The target is an FAD-binding FR-type domain-containing protein.

Target sequence: MYQIISKETLAPAIHEYEILAPKVAKKAKAGQFVILRVDENGERIPLTIADYNREAGTITIVFAEAGYSTKKLAKLNAGDAVQDFVGPLGVPSHVERFGKVVMVAGGVGVLRFSPSPGI

Starting nanobody, numbered sequentially along the chain: QVQLQESGGGLVQPGGSLRLSCAASGFTDDFDLMYWVRQAPEKGLEWVSTILEEFDLIYYKDSVKGRFTVSRDNAKNTLYLQMNSLKPEDAAQYYCARQVIDFDDPETHDYRGQGTQVTVSS

In silico complex, binder last:
């Protein structure tokens, strides 16, 4: 089980979760993704890793409510948990200074660009 | 024991085509992600294409989109990269890679082949 540490609604139907997943956070790099399932009755969905914190052991995801699985995910709150959270998957990429379209199951997320170099 | 073996590299002229193959053996019937990366001399690894058909995820680096096609033959356990309209900047050692997904183990495991050389010269 992978606990939701914090939840923030960034815009209507767009949410940011910080999820406790130390083994994923240890290896995560920009541009990778995870596969998540809310519970045993849910489908598995790919979500881009928006950020990570190796010291806290957390992964940040940003997703839009687009289909059944993302709407089910959006009903959770801090303190709730998801059943599957596997990664990091994919190849790391450079973060551009412009925003990128983030691939999410059942929809398109908005990548928040963070200036990583130097800090 | 798992193995990935690339083949199909060679020398071509600009505008030419090659089809790379990656034969996989020793892998079980798990979810997996397969992808191509390449490395030109004095450069780092560069991602080229990814396929994870179970989730309808097929995507390409922008510079190869429309010229390269990744595909998979599950009966032969083989990954392909069809490369058309090859350019000098495509010359590199091409590697096939696989991430095995086990939902009972939160870590993924990466495997990479030995590579096959693609040379593009006028």
């Amino acid at each position: 089980m992978y606990q939701i540490i914090s939840k923030e609604t960034l815009a209507p139907a767009i949410h940011e979760y910080e999820i406790l997943a130390p083994k994923v956070a240890k290896k995560a790099k920009a541009g990778q993704f995870v596969i998540l399932r809310v519970d045993e009755n849910g489908e598995r969905i790919p979500l881009t890793i928006a950020d990570y914190n190796r010291e806290a052991g957390t992964i940040t995801i940003v997703f839009a409510e687009a289909g059944y699985s993302t709407k089910k995910l959006a009903k959770l709150n801090a303190g709730d948990a998801v059943q599957d959270f596997v990664g990091p998957l994919g190849v790391p990429s450079h973060v551009e200074r412009f925003g990128k379209v983030v691939m999410v199951a059942g929809g398109v997320g908005v990548l928040r660009f963070s200036p990583s170099p130097g800090i | 024991q798992v193995q990935l073996q690339e083949s199909g590299g060679g020398l071509v002229q600009p505008g030419g085509s090659l089809r790379l193959s990656c034969a996989a053996s020793g892998f079980t019937d798990d979810f997996d992600l397969m992808y191509w990366v390449r490395q030109a001399p004095e450069k780092g690894l560069e991602w080229v294409s990814t396929i994870l058909e179970e989730f309808d995820l097929i995507y390409y680096k922008d510079s190869v989109k429309g010229r390269f096609t990744v595909s998979r033959d599950n009966a032969k356990n083989t990954l392909y990269l069809q490369m058309n309209s090859l350019k000098p900047e495509d010359a590199a050692q091409y590697y096939c890679a696989r991430q095995v997904i086990d939902f009972d183990d939160p870590e993924t495991h990466d495997y990479r082949g030995q590579g096959t050389q693609v040379t593009v010269s006028s």

All structures and binding outcomes here come from computation, not experiment.

## Round 1: L52M

The binder's L52, in CDR2, rests against target F33. What happens when it becomes methionine?

Prediction: L52M is superior by the score and becomes the incumbent. M52 still meets target F33, while binder E107 shifts from target K23 to K27. The flexible, unbranched methionine may fit the aromatic ring more comfortably.

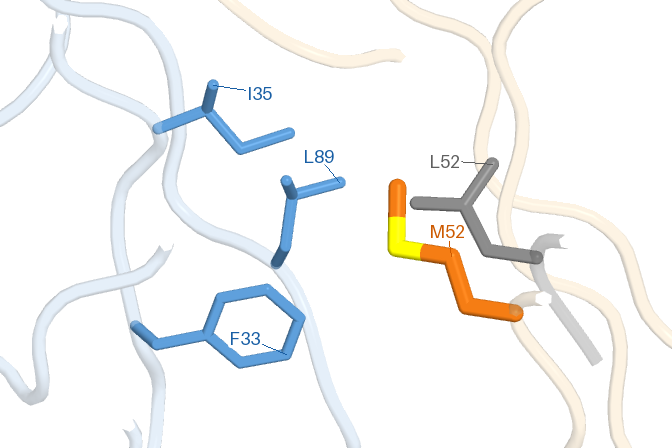
L52M with target F33, I35 and L89, showing the old side chain in gray, the new one in orange and target residues in blue. Here and below, any dashes link polar atoms that lie close in one sampled model; some don't hold up in repeat predictions, and the text doesn't count them.

## Round 2: F31Y

In the binder's CDR1, F31 has no consistent contact with the target. Does adding a hydroxyl through F31Y matter?

Prediction: Predicted binding is essentially unchanged, and the incumbent stays. Y31 only grazes target R44, probably too lightly to make a difference.

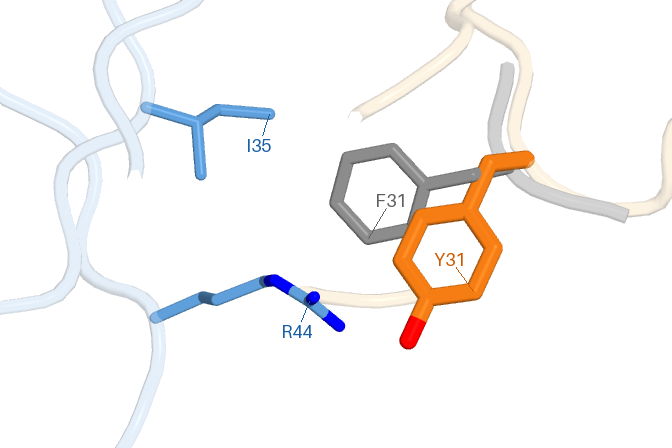
F31Y with target I35 and R44.

## Round 3: L57M/Q99L/I101V

Binder L57, in CDR2, touches target F33 and M103. In CDR3, Q99 lies against target L89 and G90, hydrogen-bonding to the G90 backbone, and I101 meets target V86 and L89. How does L57M/Q99L/I101V fare?

Prediction: It underperforms badly in silico and is dropped, with no reliable bound structure. Leucine cannot make glutamine's side-chain hydrogen bond, a plausible cost, but the three effects cannot be separated.

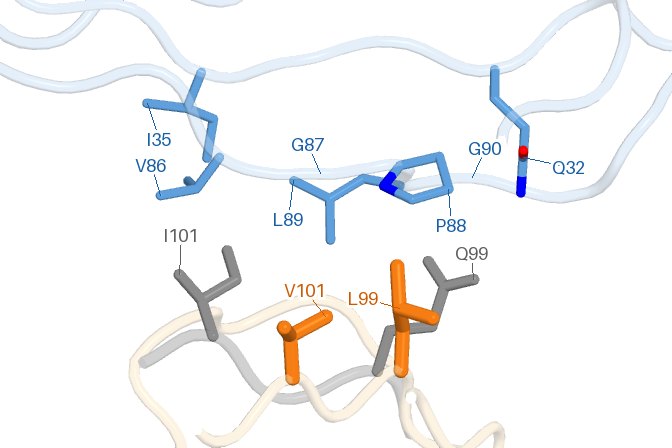
I101V and Q99L laid onto the earlier design's pose, with target Q32, I35 and V86 through G90.

## Round 4: L33E

The binder's L33, in CDR1, sits against target F33. What does the acidic mutation L33E do?

Prediction: Predicted binding is greatly reduced, so L33 stays. The variant cannot be placed on the target with confidence. Burying a carboxylate beside a phenyl ring would likely strip it of water without supplying a polar partner.

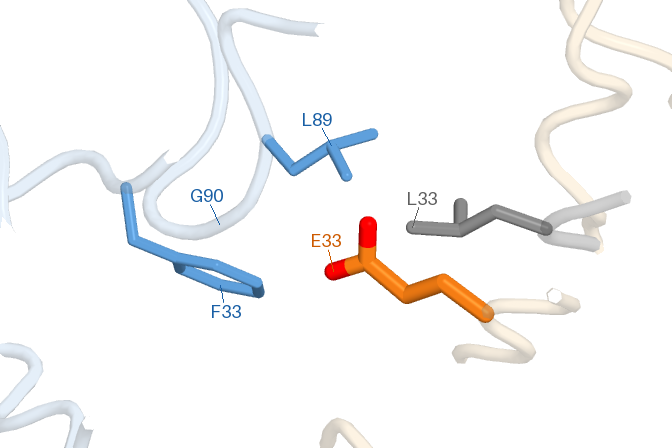
L33E with target F33, L89 and G90.

## Round 5: T108V

Binder T108, in CDR3, contacts target G87 and L89 and hydrogen-bonds to the backbone of target P88. What follows when T108V replaces its hydroxyl with a methyl?

Prediction: The variant outperforms the incumbent in silico and replaces it. V108 keeps both packing contacts without the hydrogen bond, while binder P106 loosens its hold on target Y2, K23 and G87. These losses do not explain the gain, though a nonpolar group of similar size may be easier to bury here.

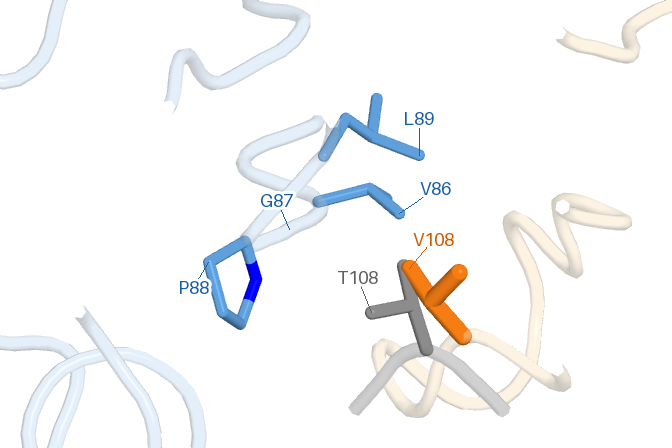
T108V with target V86, G87, P88 and L89.

## Round 6: F31W/M52V/F103S

Binder F31 has no stable partner, M52 touches target F33, and F103 in CDR3 spreads across target I35, R44, D84 and V86. What is the effect of F31W/M52V/F103S?

Prediction: It is far inferior by the score and is discarded. No dependable pose emerges. Serine could hardly cover the surface that the F103 ring did, although the shorter V52 or bulkier W31 may also contribute.

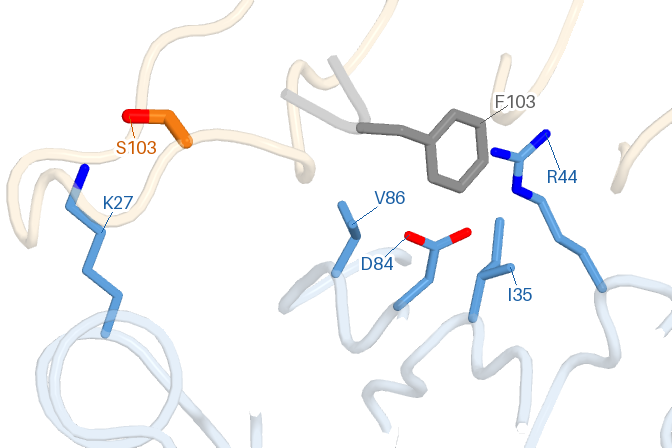
F103S laid onto the earlier design's pose, with target K27, I35, R44, D84 and V86.

## Round 7: V108F

The binder's V108 lies against target G87 and L89. How does the design respond to the aromatic ring of V108F?

Prediction: Predicted binding is sharply reduced, and valine remains. The bound arrangement is uncertain, but the ring is probably too large for a site so near the target backbone.

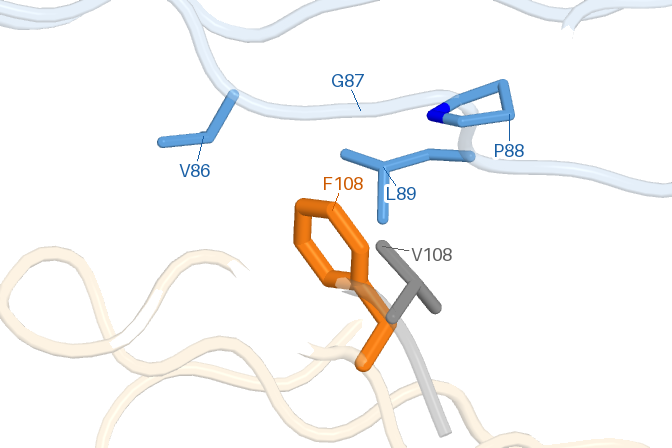
V108F with target V86, G87, P88 and L89.

## Round 8: F55G/E107D/V108G

Binder F55, in CDR2, covers target I35, R44 and P46. In CDR3, E107 forms a salt bridge with target K27, and V108 meets target G87 and L89. What comes of shortening all three with F55G/E107D/V108G?

Prediction: The variant underperforms heavily in silico, lacks a trustworthy pose and is set aside. The glycines remove packing surface and add flexibility, and aspartate has less reach than glutamate. Any of these could be responsible.

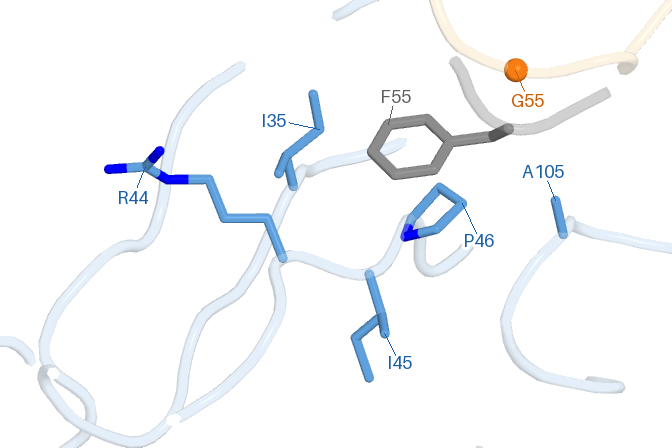
F55G laid onto the earlier design's pose, with target I35, R44, I45, P46 and A105.

## Round 9: V108L

Binder V108 still contacts target G87 and L89. What difference does one more carbon make in V108L?

Prediction: Leucine is inferior by the score, so the incumbent holds. L108 touches target P88 as well as G87 and L89, but more contact need not mean a better fit. Together with V108F, this suggests a site sized for valine, with a penalty that grows with bulk.

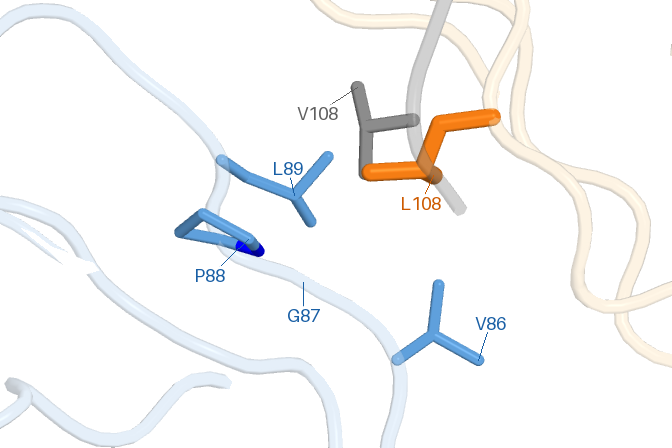
V108L with target V86, G87, P88 and L89.

## Round 10: Y35F/Y59F/V108W

On the binder, Y35 in CDR1 rests on target V91, Y59 in CDR2 brushes target F33, and V108 adjoins target G87 and L89. Where does Y35F/Y59F/V108W leave the design?

Prediction: Predicted binding is much reduced, with no credible placement on the target, and the mutations are dropped. Crowding by tryptophan would match the earlier results at 108, but the two lost hydroxyls could matter too.

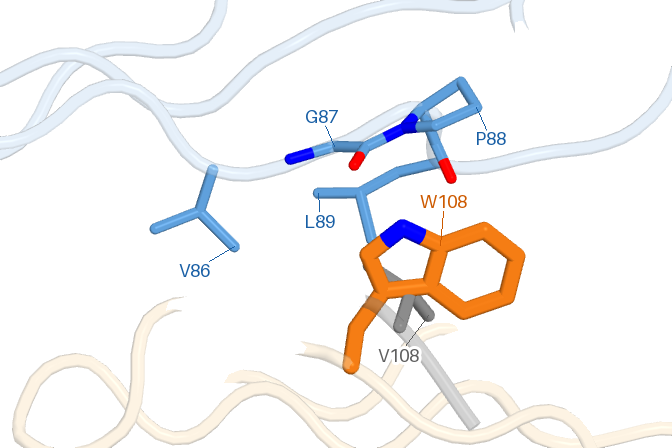
V108W with target V86, G87, P88 and L89.

## Round 11: F31Y/I101N/P106G

Binder F31 lacks a lasting contact. In CDR3, I101 touches target V86 and L89, and P106 skims target Y2 and V86. How does F31Y/I101N/P106G compare with the incumbent?

Prediction: Predicted binding is improved, and all three mutations are carried forward. Y31 settles against target I35 and R44, and N101 keeps isoleucine's partners. The G106 backbone hydrogen-bonds to target Y2 and to the backbone of target G87, while binder E107 gains packing and a salt bridge with target K23.

Glycine may let the loop adopt a shape that rigid proline resists. F31Y alone made no difference in an earlier background, but no mutation is isolated in this one.

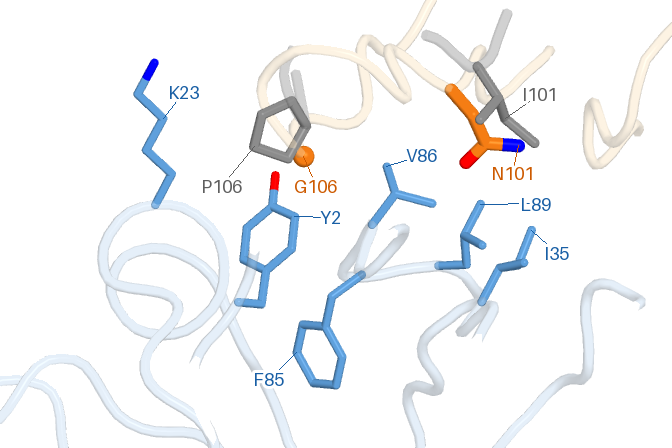
I101N and P106G with target Y2, K23, I35, F85, V86 and L89.

## Round 12: L57F/V100A/D102I

Binder L57 now only brushes target F33. In CDR3, V100 has no regular target contact and D102 grazes target V86. What does L57F/V100A/D102I bring?

Prediction: Superior by the score, it becomes the incumbent. F57 lies against target F33 and P46, while neither A100 nor I102 holds a contact. Binder D30 gains a salt bridge and a backbone hydrogen bond with target R44, and Y31 reaches target V86. Binder F55, N101 and F103 lose touch with target I45, L89 and I35, respectively.

The added aromatic packing and a rearrangement around target R44 may both help, but the credit belongs to the whole set.

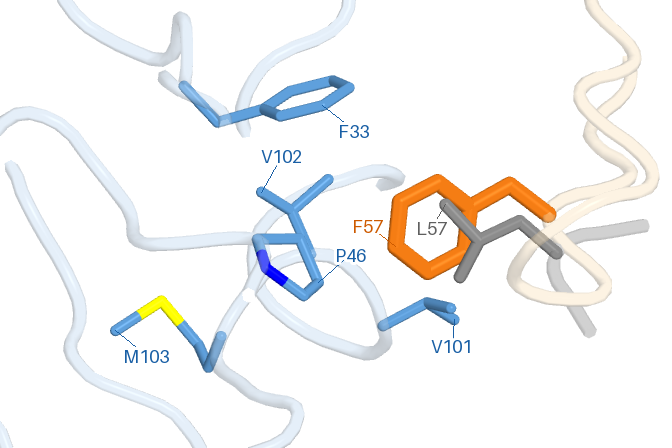
L57F with target F33, P46, V101, V102 and M103.

## Round 13: L33R

The binder's L33 now touches both target F33 and L89. What happens with the positive charge of L33R?

Prediction: The variant is far inferior by the score, and leucine is retained. No convincing pose is found. Since both charges fare poorly here, this nonpolar patch probably calls for an uncharged partner.

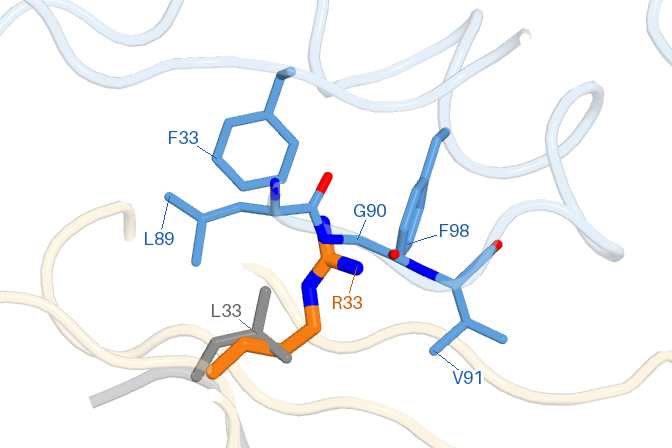
L33R laid onto the earlier design's pose, with target F33, L89, G90, V91 and F98.

## Round 14: G106Y

Binder G106 shares a backbone-to-backbone hydrogen bond with target G87. What results from giving it a side chain through G106Y?

Prediction: It underperforms by a wide margin in silico and is not kept. Y106 contacts target Y2, D84 and V86 and hydrogen-bonds to D84, but the G87 bond disappears. Binder D30 also loses its links to target R44, and N101 leaves target V86. Making room for the ring seems to disturb the wider interface.

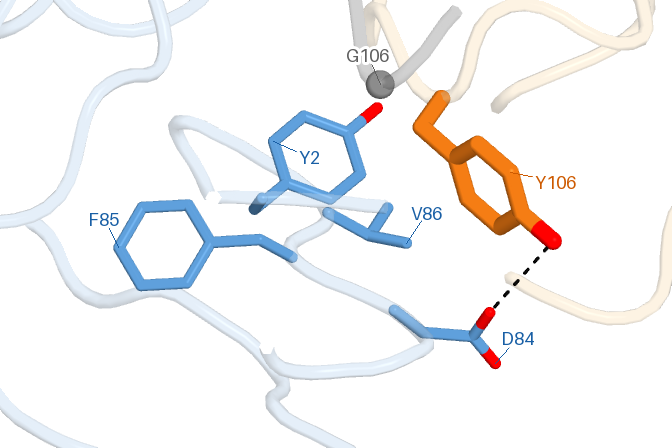
G106Y with target Y2, D84, F85 and V86.

## Round 15: D30Q/G106F/E107Y

Binder D30, in CDR1, holds target R44 by a salt bridge and a backbone hydrogen bond, and G106 bonds to target G87. Binder E107 lies against target K23 and K27, forming salt bridges with K26 and K27. How does D30Q/G106F/E107Y perform?

Prediction: Predicted binding is severely reduced, the pose is unresolved, and the incumbent stands. Removing the acids forfeits their salt bridges, and a ring at 106 may repeat the trouble of G106Y. Their shares of the loss are unknown.

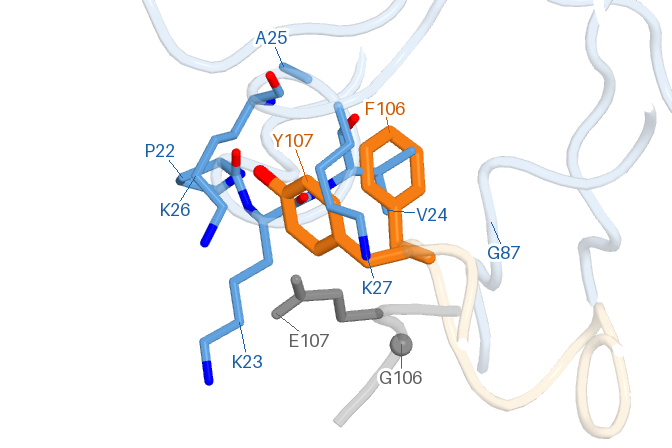
G106F and E107Y laid onto the earlier design's pose, with target P22 through K27 and G87.

## Round 16: D30L/Y59F/G106T

Binder D30 pairs with target R44, Y59 now rests on target F98, and G106 bonds to target G87. What is the outcome of D30L/Y59F/G106T?

Prediction: By the score it is greatly inferior, leaving the incumbent in place. L30 keeps the backbone hydrogen bond to target R44 but not the salt bridge, and F59 merely skims target V102. T106 preserves the bond to target G87 and touches target Y2 and V86. Binder M52 loses target I35, and E107 its salt bridge with target K26. Lost charge pairing may contribute, though no single mutation can be blamed.

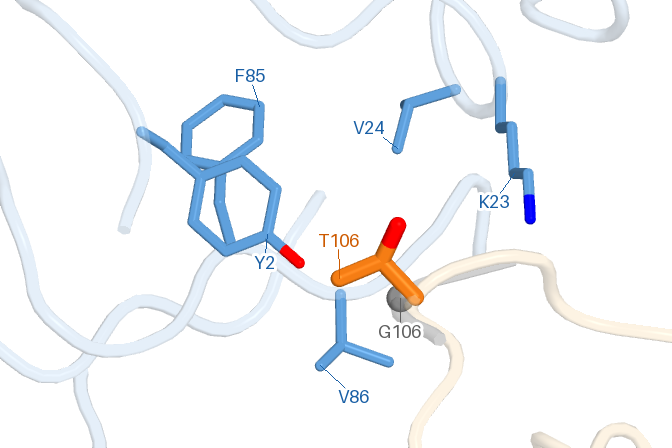
G106T with target Y2, K23, V24, F85 and V86.

## The final design

The overall best is the round 12 design, F31Y/L52M/L57F/V100A/I101N/D102I/P106G/T108V. It far outperforms the starting nanobody in silico, and its interface is predicted with confidence.

Final sequence: QVQLQESGGGLVQPGGSLRLSCAASGFTDDYDLMYWVRQAPEKGLEWVSTIMEEFDFIYYKDSVKGRFTVSRDNAKNTLYLQMNSLKPEDAAQYYCARQANIFDDGEVHDYRGQGTQVTVSS

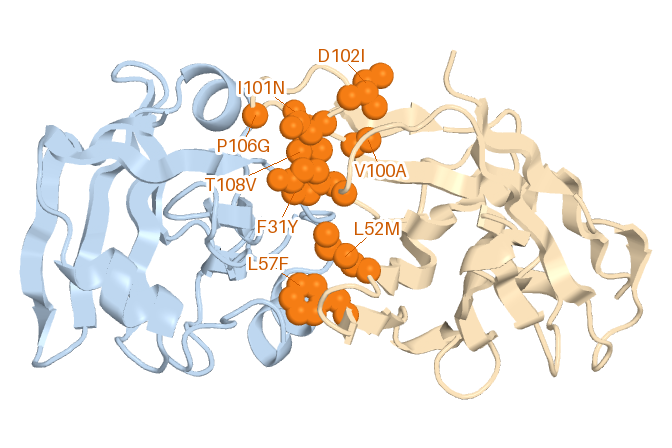
The final complex, with the target pale blue, the binder pale orange and side chains that differ from the start as orange spheres.

The predictions favor a largely nonpolar center. Binder L33, M52 and F57 surround target F33, the aromatic Y31 and F55 cover target I35 and R44, and binder Y35 and W47 meet target V91. Around this center, acidic side chains suit the target's basic ones: binder D30 and E54 pair with target R44, D62 with R97, D105 with K23, and E107 with K26 and K27. Most of these positions were never tested alone.

Along the target's G87 to G90 loop, the predictions favor a close backbone fit, with binder Q99 hydrogen-bonding to target G90, glycine at binder position 106 and a compact valine at 108. They argue most directly against a charge at binder position 33, a ring at 106 and anything larger than valine at 108. Combined mutations suggest, less firmly, avoiding the loss of the binder's Q99 amide, its rings at 55 and 103, or its acids at 30 and 107.